# Side-chain preferences of a nanobody against a MORN repeat variant

The surface that the nanobody covered on its target, a MORN repeat variant, was built largely of β-strands bearing aromatic side chains interspersed with lysines and arginines. It thus offered flat rings to pack against, with positive charges close by. All structures described here were generated by a model, and the effects on binding were predicted by evaluating those interfaces, with nothing measured.

Target sequence: MENENCDMVQPKDKKQEVIDGYTIKYHANGKTIWSKGKMVDDQPDGYWEWYRADGTMKRSGYFDMGDPVGEWVTYDSKGQKYKTTNRDKKNTSQNK

Starting nanobody (VHH): EVQLLESGGGLVQPGGSLRLSCAASGFLFFIYDMSWVRQAPGKGPEWVSGINDDGGLTYYADSVKGRFTISRDNSKNTLYLQMNSLRAEDTAVYYCARAKDLLPGSLDYIDYRGQGTLVTVSS

Co-folded model of the target and the binder:
């Protein structure tokens, strides 16, 4: 049984790989996918998906060269669509 | 560089209230689940509360239910913990923690934590 939960987990992005032009980043267990999408010039670009450690989808969304854009969907702990948000790349503040 | 900077701690009498804040930078805050973790003097870390990436799902340790409220403002990259009806046993350093997943009661998915802010509850 795991008995090392007395200390905080150190941040690590230790495992990723590129398969068929997709960058796949893994959870700390090194086995289950955390995120998947394309990188252009070291920036996320296009459609990306995020997954929980049990393999269920957590979030999907789009990037334009590192900037979150378009439709973003969050899924609940049962994998059902929970919330959709549109993210525009406009330079708009709510109160200028 | 990932940064999580907690603030709002201090000395407070039993029954009092404090509001902790955590300013996040260096990563896309809205993608991550967040938690508060506390560590009392001489004890191991204890998970206190968690909130999913968009703020719609919140979870609490039994020891703080009804007294503490977690929230986040993704437009300000900030996580909050409102602490009411404080007790001496709430005395601890409180850490803001980032996670790739959220498992209530567990520290397993936390991949980064801040420096902490001290809360002392003393009569």
């Amino acid at each position: 049984m795991e008995n090392e939960n007395c200390d905080m987990v150190q941040p690590k992005d230790k495992k990723q790989e590129v398969i068929d032009g997709y960058t796949i980043k893994y959870h700390a267990n090194g086995k289950t996918i955390w995120s998947k999408g394309k990188m252009v010039d070291d920036q996320p670009d296009g459609y990306w998906e995020w997954y929980r450690a049990d393999g269920t989808m957590k979030r999907s969304g789009y990037f334009d060269m590192g900037d979150p854009v378009g439709e973003w969907v969050t899924y609940d702990s049962k994998g059902q669509k929970y919330k959709t948000t549109n993210r525009d790349k406009k330079n708009t503040s709510q109160n200028k | 560089e990932v940064q999580l900077l907690e603030s709002g701690g201090g000395l407070v009498q039993p029954g009092g209230s404090l509001r902790l804040s955590c300013a996040a930078s260096g990563f896309l805050f809205f993608i991550y689940d967040m938690s508060w973790v506390r560590q009392a003097p001489g004890k191991g870390p204890e998970w206190v509360s968690g909130i999913n990436d968009d703020g719609g799902l919140t979870y609490y340790a039994d020891s703080v239910k009804g007294r503490f409220t977690i929230s986040r403002d993704n437009s300000k990259n900030t996580l909050y913990l409102q602490m009411n009806s404080l007790r001496a046993e709430d005395t601890a350093v409180y850490y803001c923690a980032r996670a790739k997943d959220l498992l209530p009661g567990s520290l397993d998915y936390i991949d980064y934590r801040g420096q902490g802010t001290l809360v002392t509850v003393s009569s």

Residues are numbered sequentially along each chain, without an antibody numbering scheme. Initially, the binder's CDR1 residues L28, F30, I31 and Y32 lay across target W34, W50, R59, F63, P68, W72 and R87. Binder D33 and D53 formed salt bridges with target K58 and R59, respectively, while CDR3 reached target residues including Y26, W34 and A53. Each mutant was made from the best binder so far, called the baseline, and compared with it.

## 1. F30Y

F30Y, in CDR1, was predicted to be deleterious. The phenylalanine had rested against target P68, W72 and R87, whereas the mutant could not be placed reliably. The added hydroxyl may have been hard to accommodate there, but no dependable contacts were available to check this.

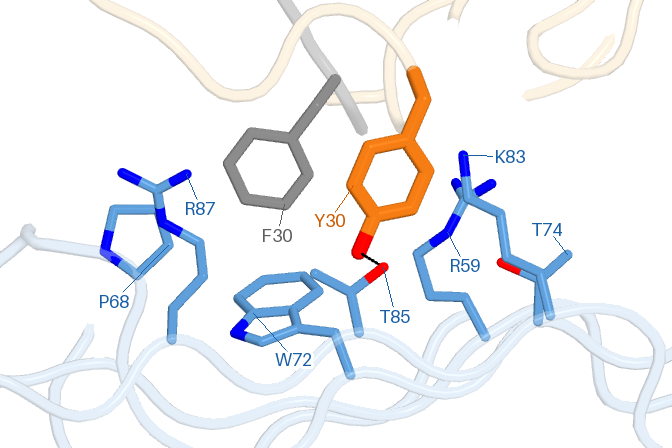
F30Y near target P68, W72 and R87, with the old side chain in gray, the new one in orange and target residues in blue. Dashes in these pictures mark polar contacts in a single prediction; the text counts only contacts that most of the models share.

## 2. D101Y

The calculation disfavored D101Y in CDR3. The aspartate had touched target R52 and hydrogen-bonded to the backbone of target A53. The mutant's binding geometry was uncertain, so a poor fit of the bulky ring at this polar contact remained conjecture.

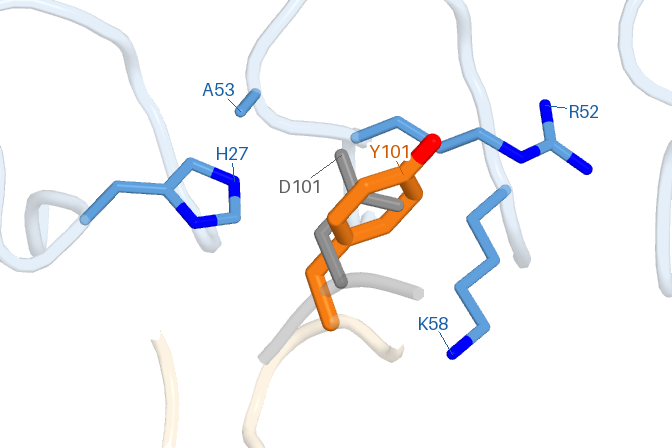
D101Y beside target H27, R52, A53 and K58.

## 3. L57K/K100R

L57K/K100R outperformed the starting design in silico and became the baseline. In CDR2, L57 had grazed target Y82, while K57 found no lasting partner. In CDR3, R100 kept the lysine's packing against target W34 and its hydrogen bond to the target Y26 backbone, and added another to the target K15 backbone. Arginine's branched guanidinium group is well suited to such bridging.

As the binder shifted, its I31 moved from target W72 to W34, its D53 replaced its D33 as the partner of target K58, and its D101 left target R52 and hydrogen-bonded to target H27. The gain could not be assigned to either substitution alone.

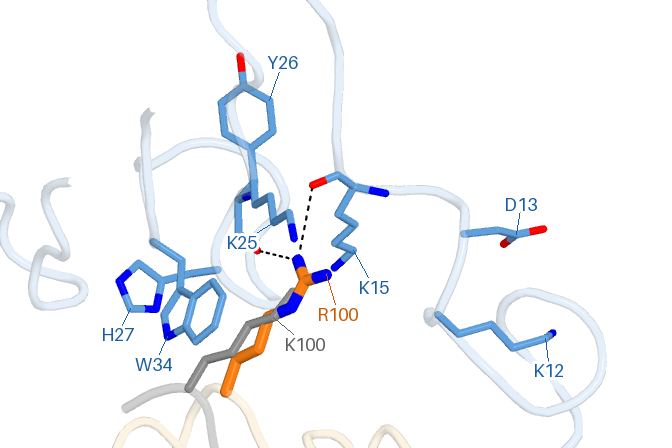
K100R among target K15, K25, Y26 and W34.

## 4. F30L

F30L made the binder less likely to bind, by the model. In this baseline, F30 lay against target R59, W72 and R87, but no trustworthy arrangement emerged for leucine. Hydrophobicity alone may not have replaced a flat ring that could lie against tryptophan and arginine side chains.

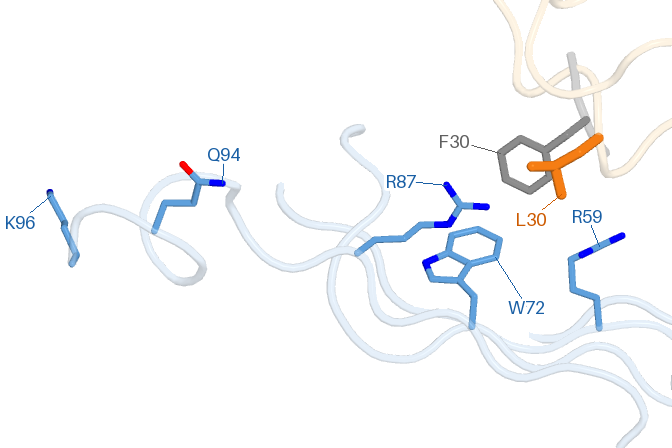
F30L with target R59, W72 and R87.

## 5. L28T

L28T, in CDR1, was predicted to be beneficial and was carried forward. Both side chains packed against target F63, but the binder shifted and its R100 gained contact with target K25. The smaller threonine perhaps let the rest of the interface settle more favorably.

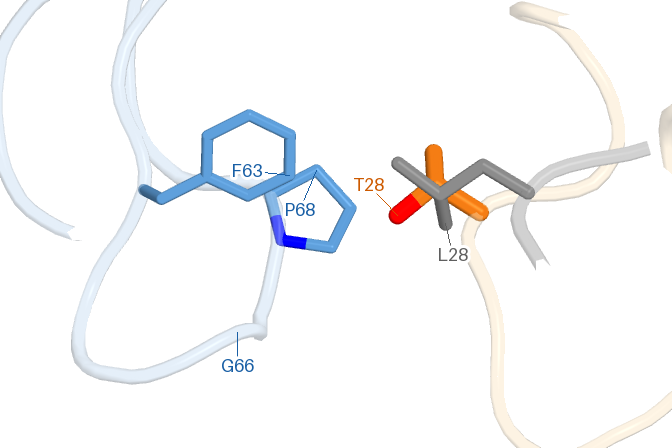
L28T next to target F63, G66 and P68.

## 6. F30M

F30M was strongly disfavored by the calculation. F30 had packed against target P68, W72 and R87, with its backbone hydrogen-bonded to target R59. Methionine retained only the W72 contact, suggesting that a narrow, flexible chain could not cover the area spanned by the ring.

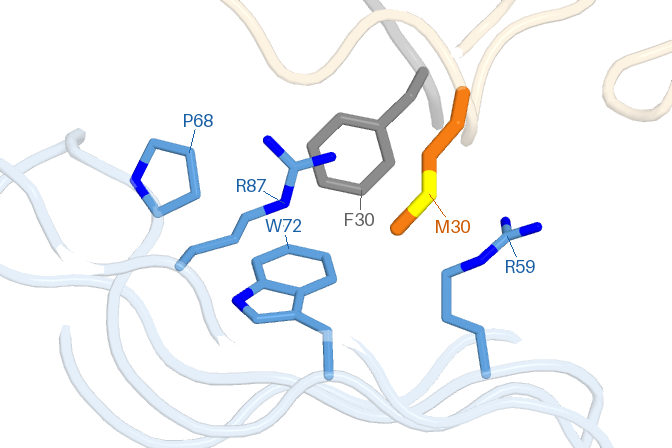
F30M alongside target R59, P68, W72 and R87.

## 7. R100Y

R100Y underperformed the baseline by a wide margin in silico. In a shifted complex, tyrosine preserved the packing and main-chain hydrogen bond with target W34. It lost arginine's contact with target K25 and the hydrogen bonds to the target K15 and Y26 backbones, which implied that engaging W34 was only part of this position's role.

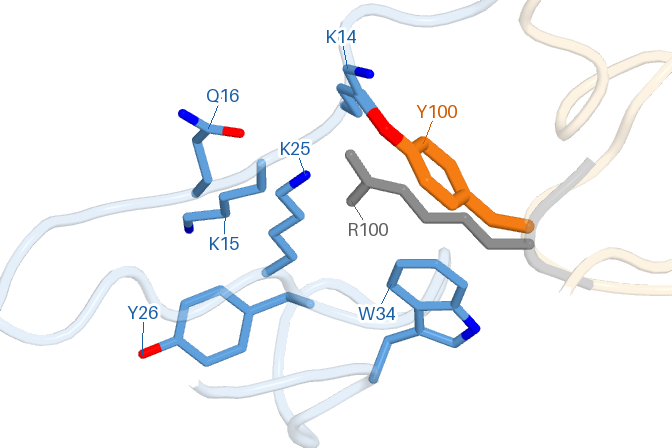
R100Y near target K15, K25, Y26 and W34.

## 8. I31V

The calculation favored I31V, and this CDR1 substitution joined the baseline. Isoleucine had contacted target W34 and W50; valine, one carbon smaller, kept both and also reached target R59. The binder shifted, and its R100 formed a salt bridge with target D13. A compact hydrophobic side chain may have seated the loop better on the tryptophans.

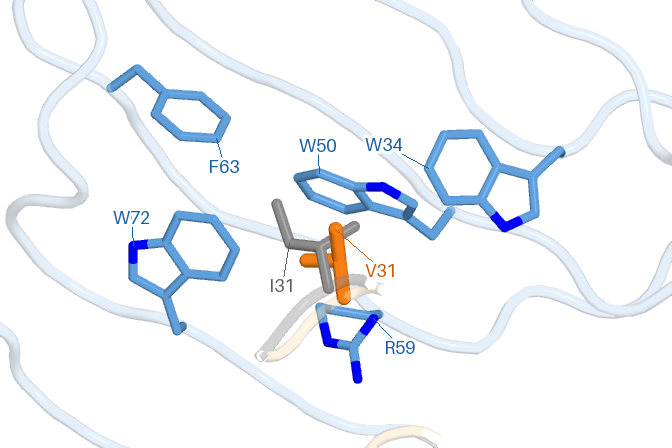
I31V against target W34, W50 and R59.

## 9. R100D

R100D was predicted to be highly deleterious. Aspartate still touched target W34, but gave up the salt bridge to target D13, the packing on K25 and the hydrogen bonds with K15, Y26 and W34. It instead paired with target K14, touched H27 and bonded to the A28 backbone.

Elsewhere, CDR1 packing was rearranged, target K58 passed from binder D53 back to D33, and binder D101 lost its hydrogen bond to target H27. The short acid's new partners apparently did not make up for the arginine's network.

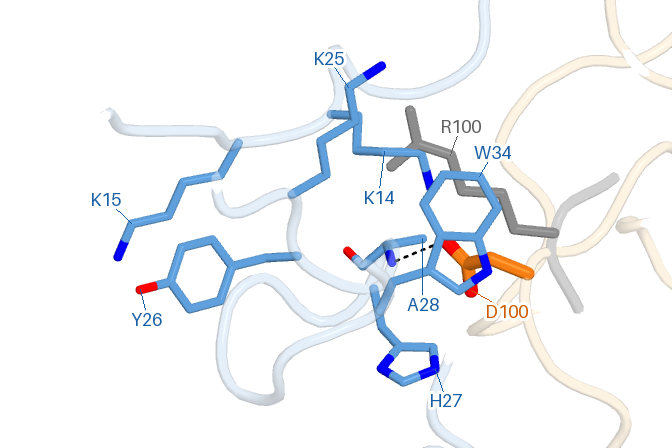
R100D among target K14, H27, A28 and W34.

## 10. D101H

With D101H, the nanobody was less likely to bind, by the model. Aspartate had packed against target H27 and A28, hydrogen-bonding to the former and to the backbone of the latter. Histidine kept only the H27 packing, and in the shifted complex binder R100 lost its salt bridge to target D13. A small hydrogen-bond acceptor seemed to suit this target loop better than a ring, consistent with D101Y.

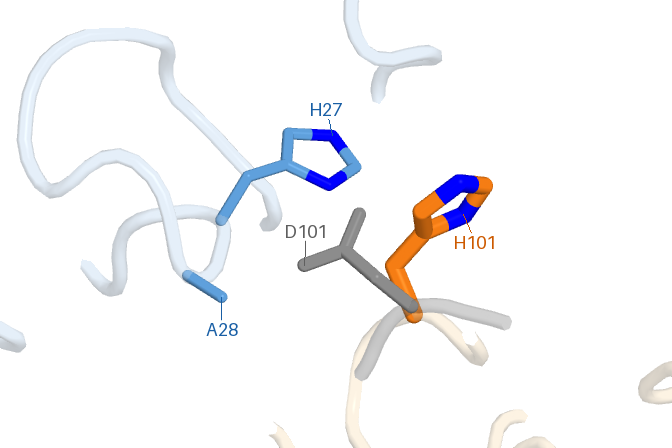
D101H beside target H27 and A28.

## 11. D111P

D111P, in CDR3, was predicted to be helpful and was retained. Aspartate had made no persistent contact, and proline only brushed target V9 and D13, but the binder shifted and its R100 gained a hydrogen bond to target Q16. The benefit was plausibly indirect: proline may have stiffened the loop, or removed a negative charge unfavorably close to target D13.

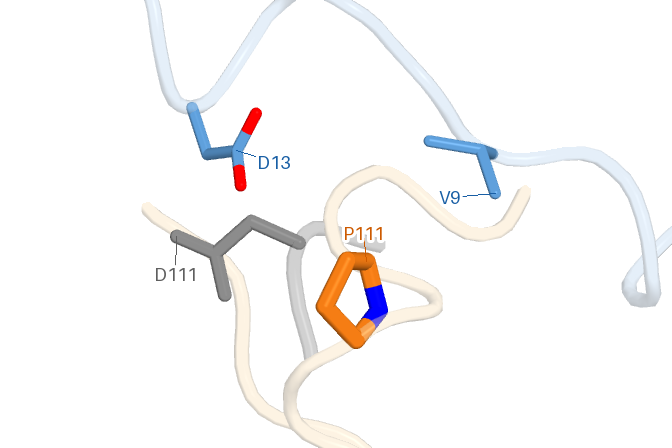
D111P near target V9 and D13, with the old binder superimposed on the new pose.

## 12. F30E

The calculation heavily disfavored F30E. Phenylalanine had again covered target P68, W72 and R87, while the glutamate mutant yielded no reliable complex. Despite the nearby arginine, this patch appeared to need a nonpolar ring more than a complementary charge.

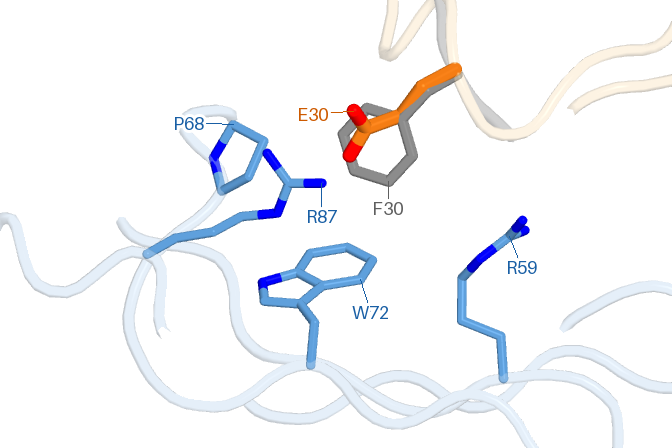
F30E overlaid on the earlier design's pose, with target R59, P68, W72 and R87.

## 13. Y109K

Y109K, in CDR3, was predicted to be very harmful. Tyrosine had leaned on target K12, whereas lysine held no stable contact and the binder adopted a different pose. Lost packing and repulsion between the two lysines were both possible causes.

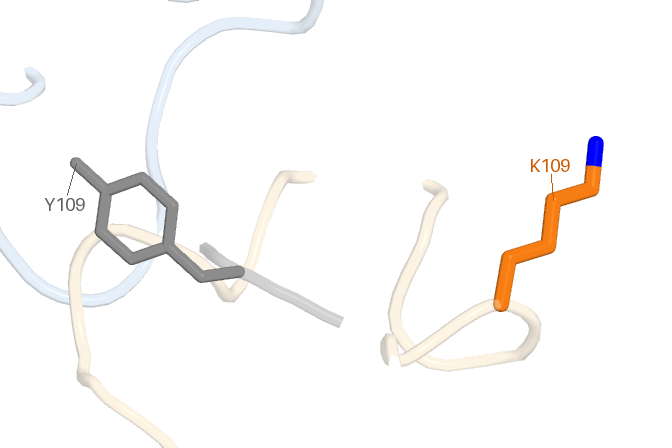
Y109K with the old binder superimposed on the new pose and no target residue close enough to be drawn.

## 14. F30M

F30M, now made in a baseline containing V31 and P111, again greatly underperformed in silico. Methionine touched target W72 and R87 but lacked phenylalanine's contact with target P68, and the binder docked differently. The preference for the ring therefore held in both backgrounds.

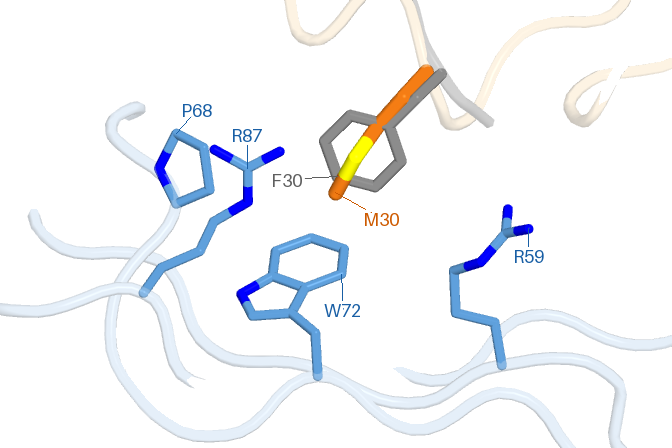
F30M with target R59, P68, W72 and R87.

## 15. L107A

L107A left the nanobody far less likely to bind, by the model. This CDR3 leucine had no consistent target partner, and the mutant could not be positioned with confidence, so contacts did not explain the result. Leucine may have supported the shape of the loop itself.

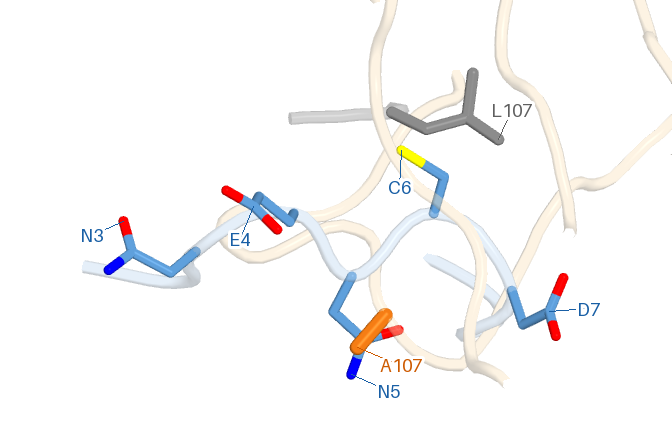
L107A overlaid on the earlier design's pose, near target N3 through D7.

## 16. V31L/L103R

V31L/L103R was predicted to be deleterious. L31 kept valine's contacts with target W50 and R59 but lost W34. In CDR3, L103 had lightly touched target A28, while R103 engaged nothing steadily. The binder shifted, separating its T28 from target F63 and breaking the bond between its R100 and target Q16. Leucine may have fitted the tryptophans less well, although the two substitutions were not tested separately.

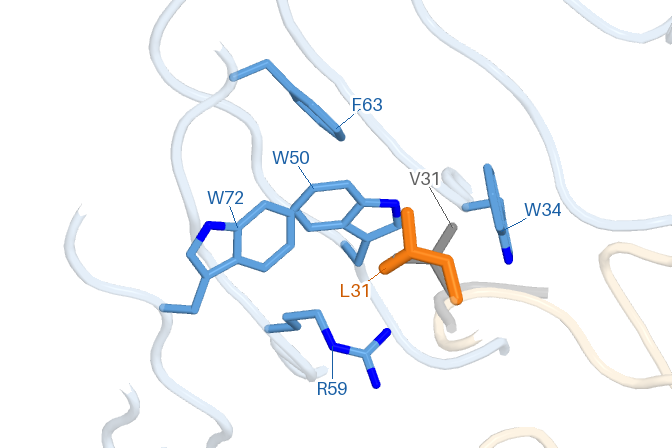
V31L among target W34, W50, R59 and F63.

## 17. T28E/Y109F

T28E/Y109F was sharply disfavored by the calculation. Glutamate, like threonine, packed against target F63, while binder residue 109 moved from target K12 to A28 in a shifted complex. The cost could have come from placing a charge against an aromatic ring, from removing the tyrosine hydroxyl, or from both.

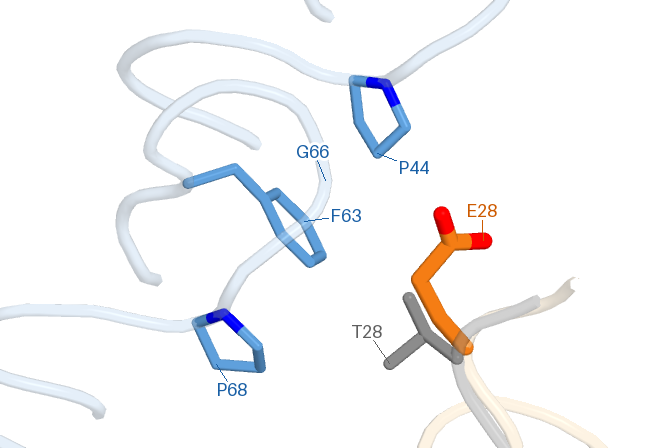
T28E beside target P44, F63, G66 and P68.

## 18. R100Y/Y112R

In silico, R100Y/Y112R underperformed severely. Y100 touched only target K14, in place of arginine's contacts with target K15, Q16, K25, Y26 and W34. Further along CDR3, residue 112 moved from target D13 to C6, and as the binder shifted, its D101 lost packing against target A28. R100Y had already been strongly disfavored alone, so the effect of Y112R remained unresolved.

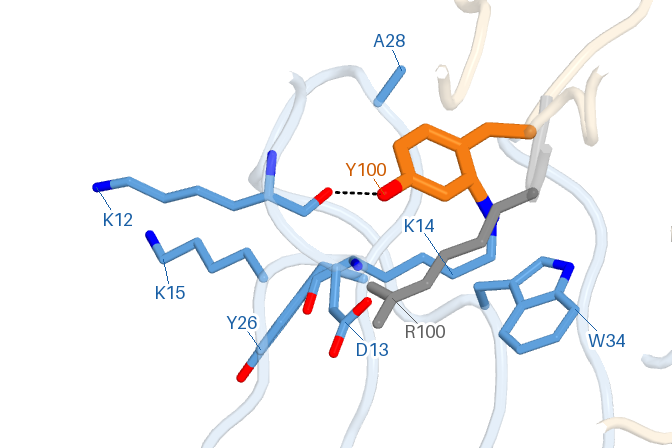
R100Y near target K14, K15, Y26 and W34.

## 19. R100W

R100W was predicted to be strongly deleterious. In a different pose, tryptophan retained packing against target K25 and W34 and a hydrogen bond to the Y26 backbone, and also touched K14. The hydrogen bonds with target K15, Q16 and W34 disappeared. An indole, with its single donor, presumably could not bridge several acceptors as arginine had.

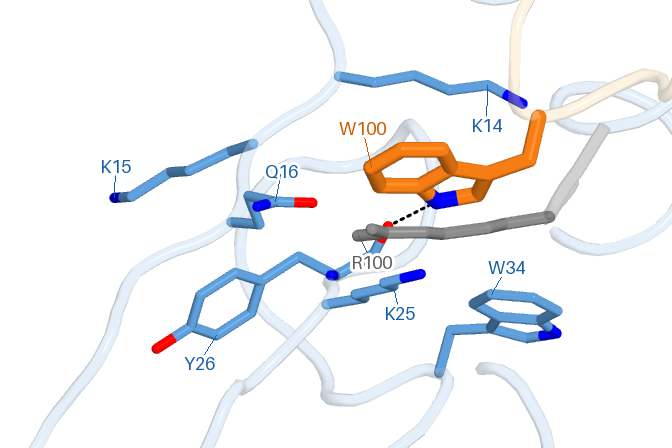
R100W near target K14, K25, Y26 and W34, with the old binder superimposed on the new pose.

## The resulting design

The best design was mutant 11, which carried L28T/I31V/L57K/K100R/D111P. It far outperformed the starting nanobody in silico, and its interface was predicted with confidence.

Final sequence: EVQLLESGGGLVQPGGSLRLSCAASGFTFFVYDMSWVRQAPGKGPEWVSGINDDGGKTYYADSVKGRFTISRDNSKNTLYLQMNSLRAEDTAVYYCARARDLLPGSLDYIPYRGQGTLVTVSS

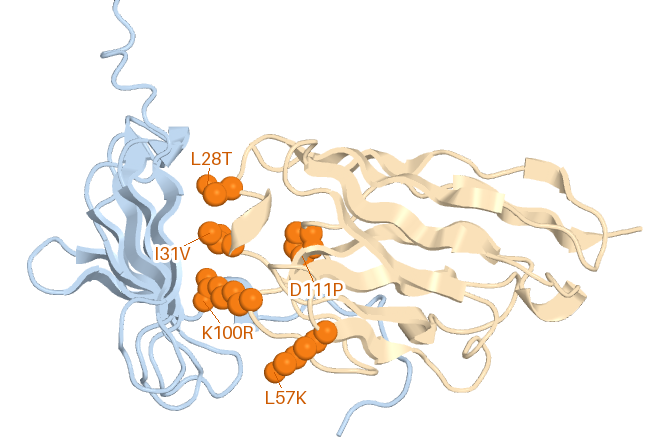
The whole final complex, with the target in pale blue, the binder in pale orange and side chains that differ from the start as orange spheres.

## What the target asked of a binder

The predictions favored close packing of CDR1 on the aromatic strands. Binder position 30 called for phenylalanine against target P68, W72 and R87. Smaller, β-branched side chains were preferred nearby: threonine at 28 against target F63, and valine at 31 against target W34, W50 and R59. Binder Y32 also covered target W34, and binder D53 paired with target K58 and R59, although neither was varied.

In CDR3, the predictions favored hydrogen bonding. Arginine at 100 linked target K15, Q16 and Y26 while lying against K25 and W34, and aspartate at 101 engaged target H27 and A28. Binder Y109 and Y112 rested on target K12 and D13, respectively. Leucine at 107 and proline at 111 were preferred despite little or no direct contact, while K57 was retained without evidence of a benefit of its own.

By the same calculations, the binder substitutions to avoid were tyrosine, leucine, methionine or glutamate at 30; tyrosine, tryptophan or aspartate at 100; tyrosine or histidine at 101; alanine at 107; and lysine at 109.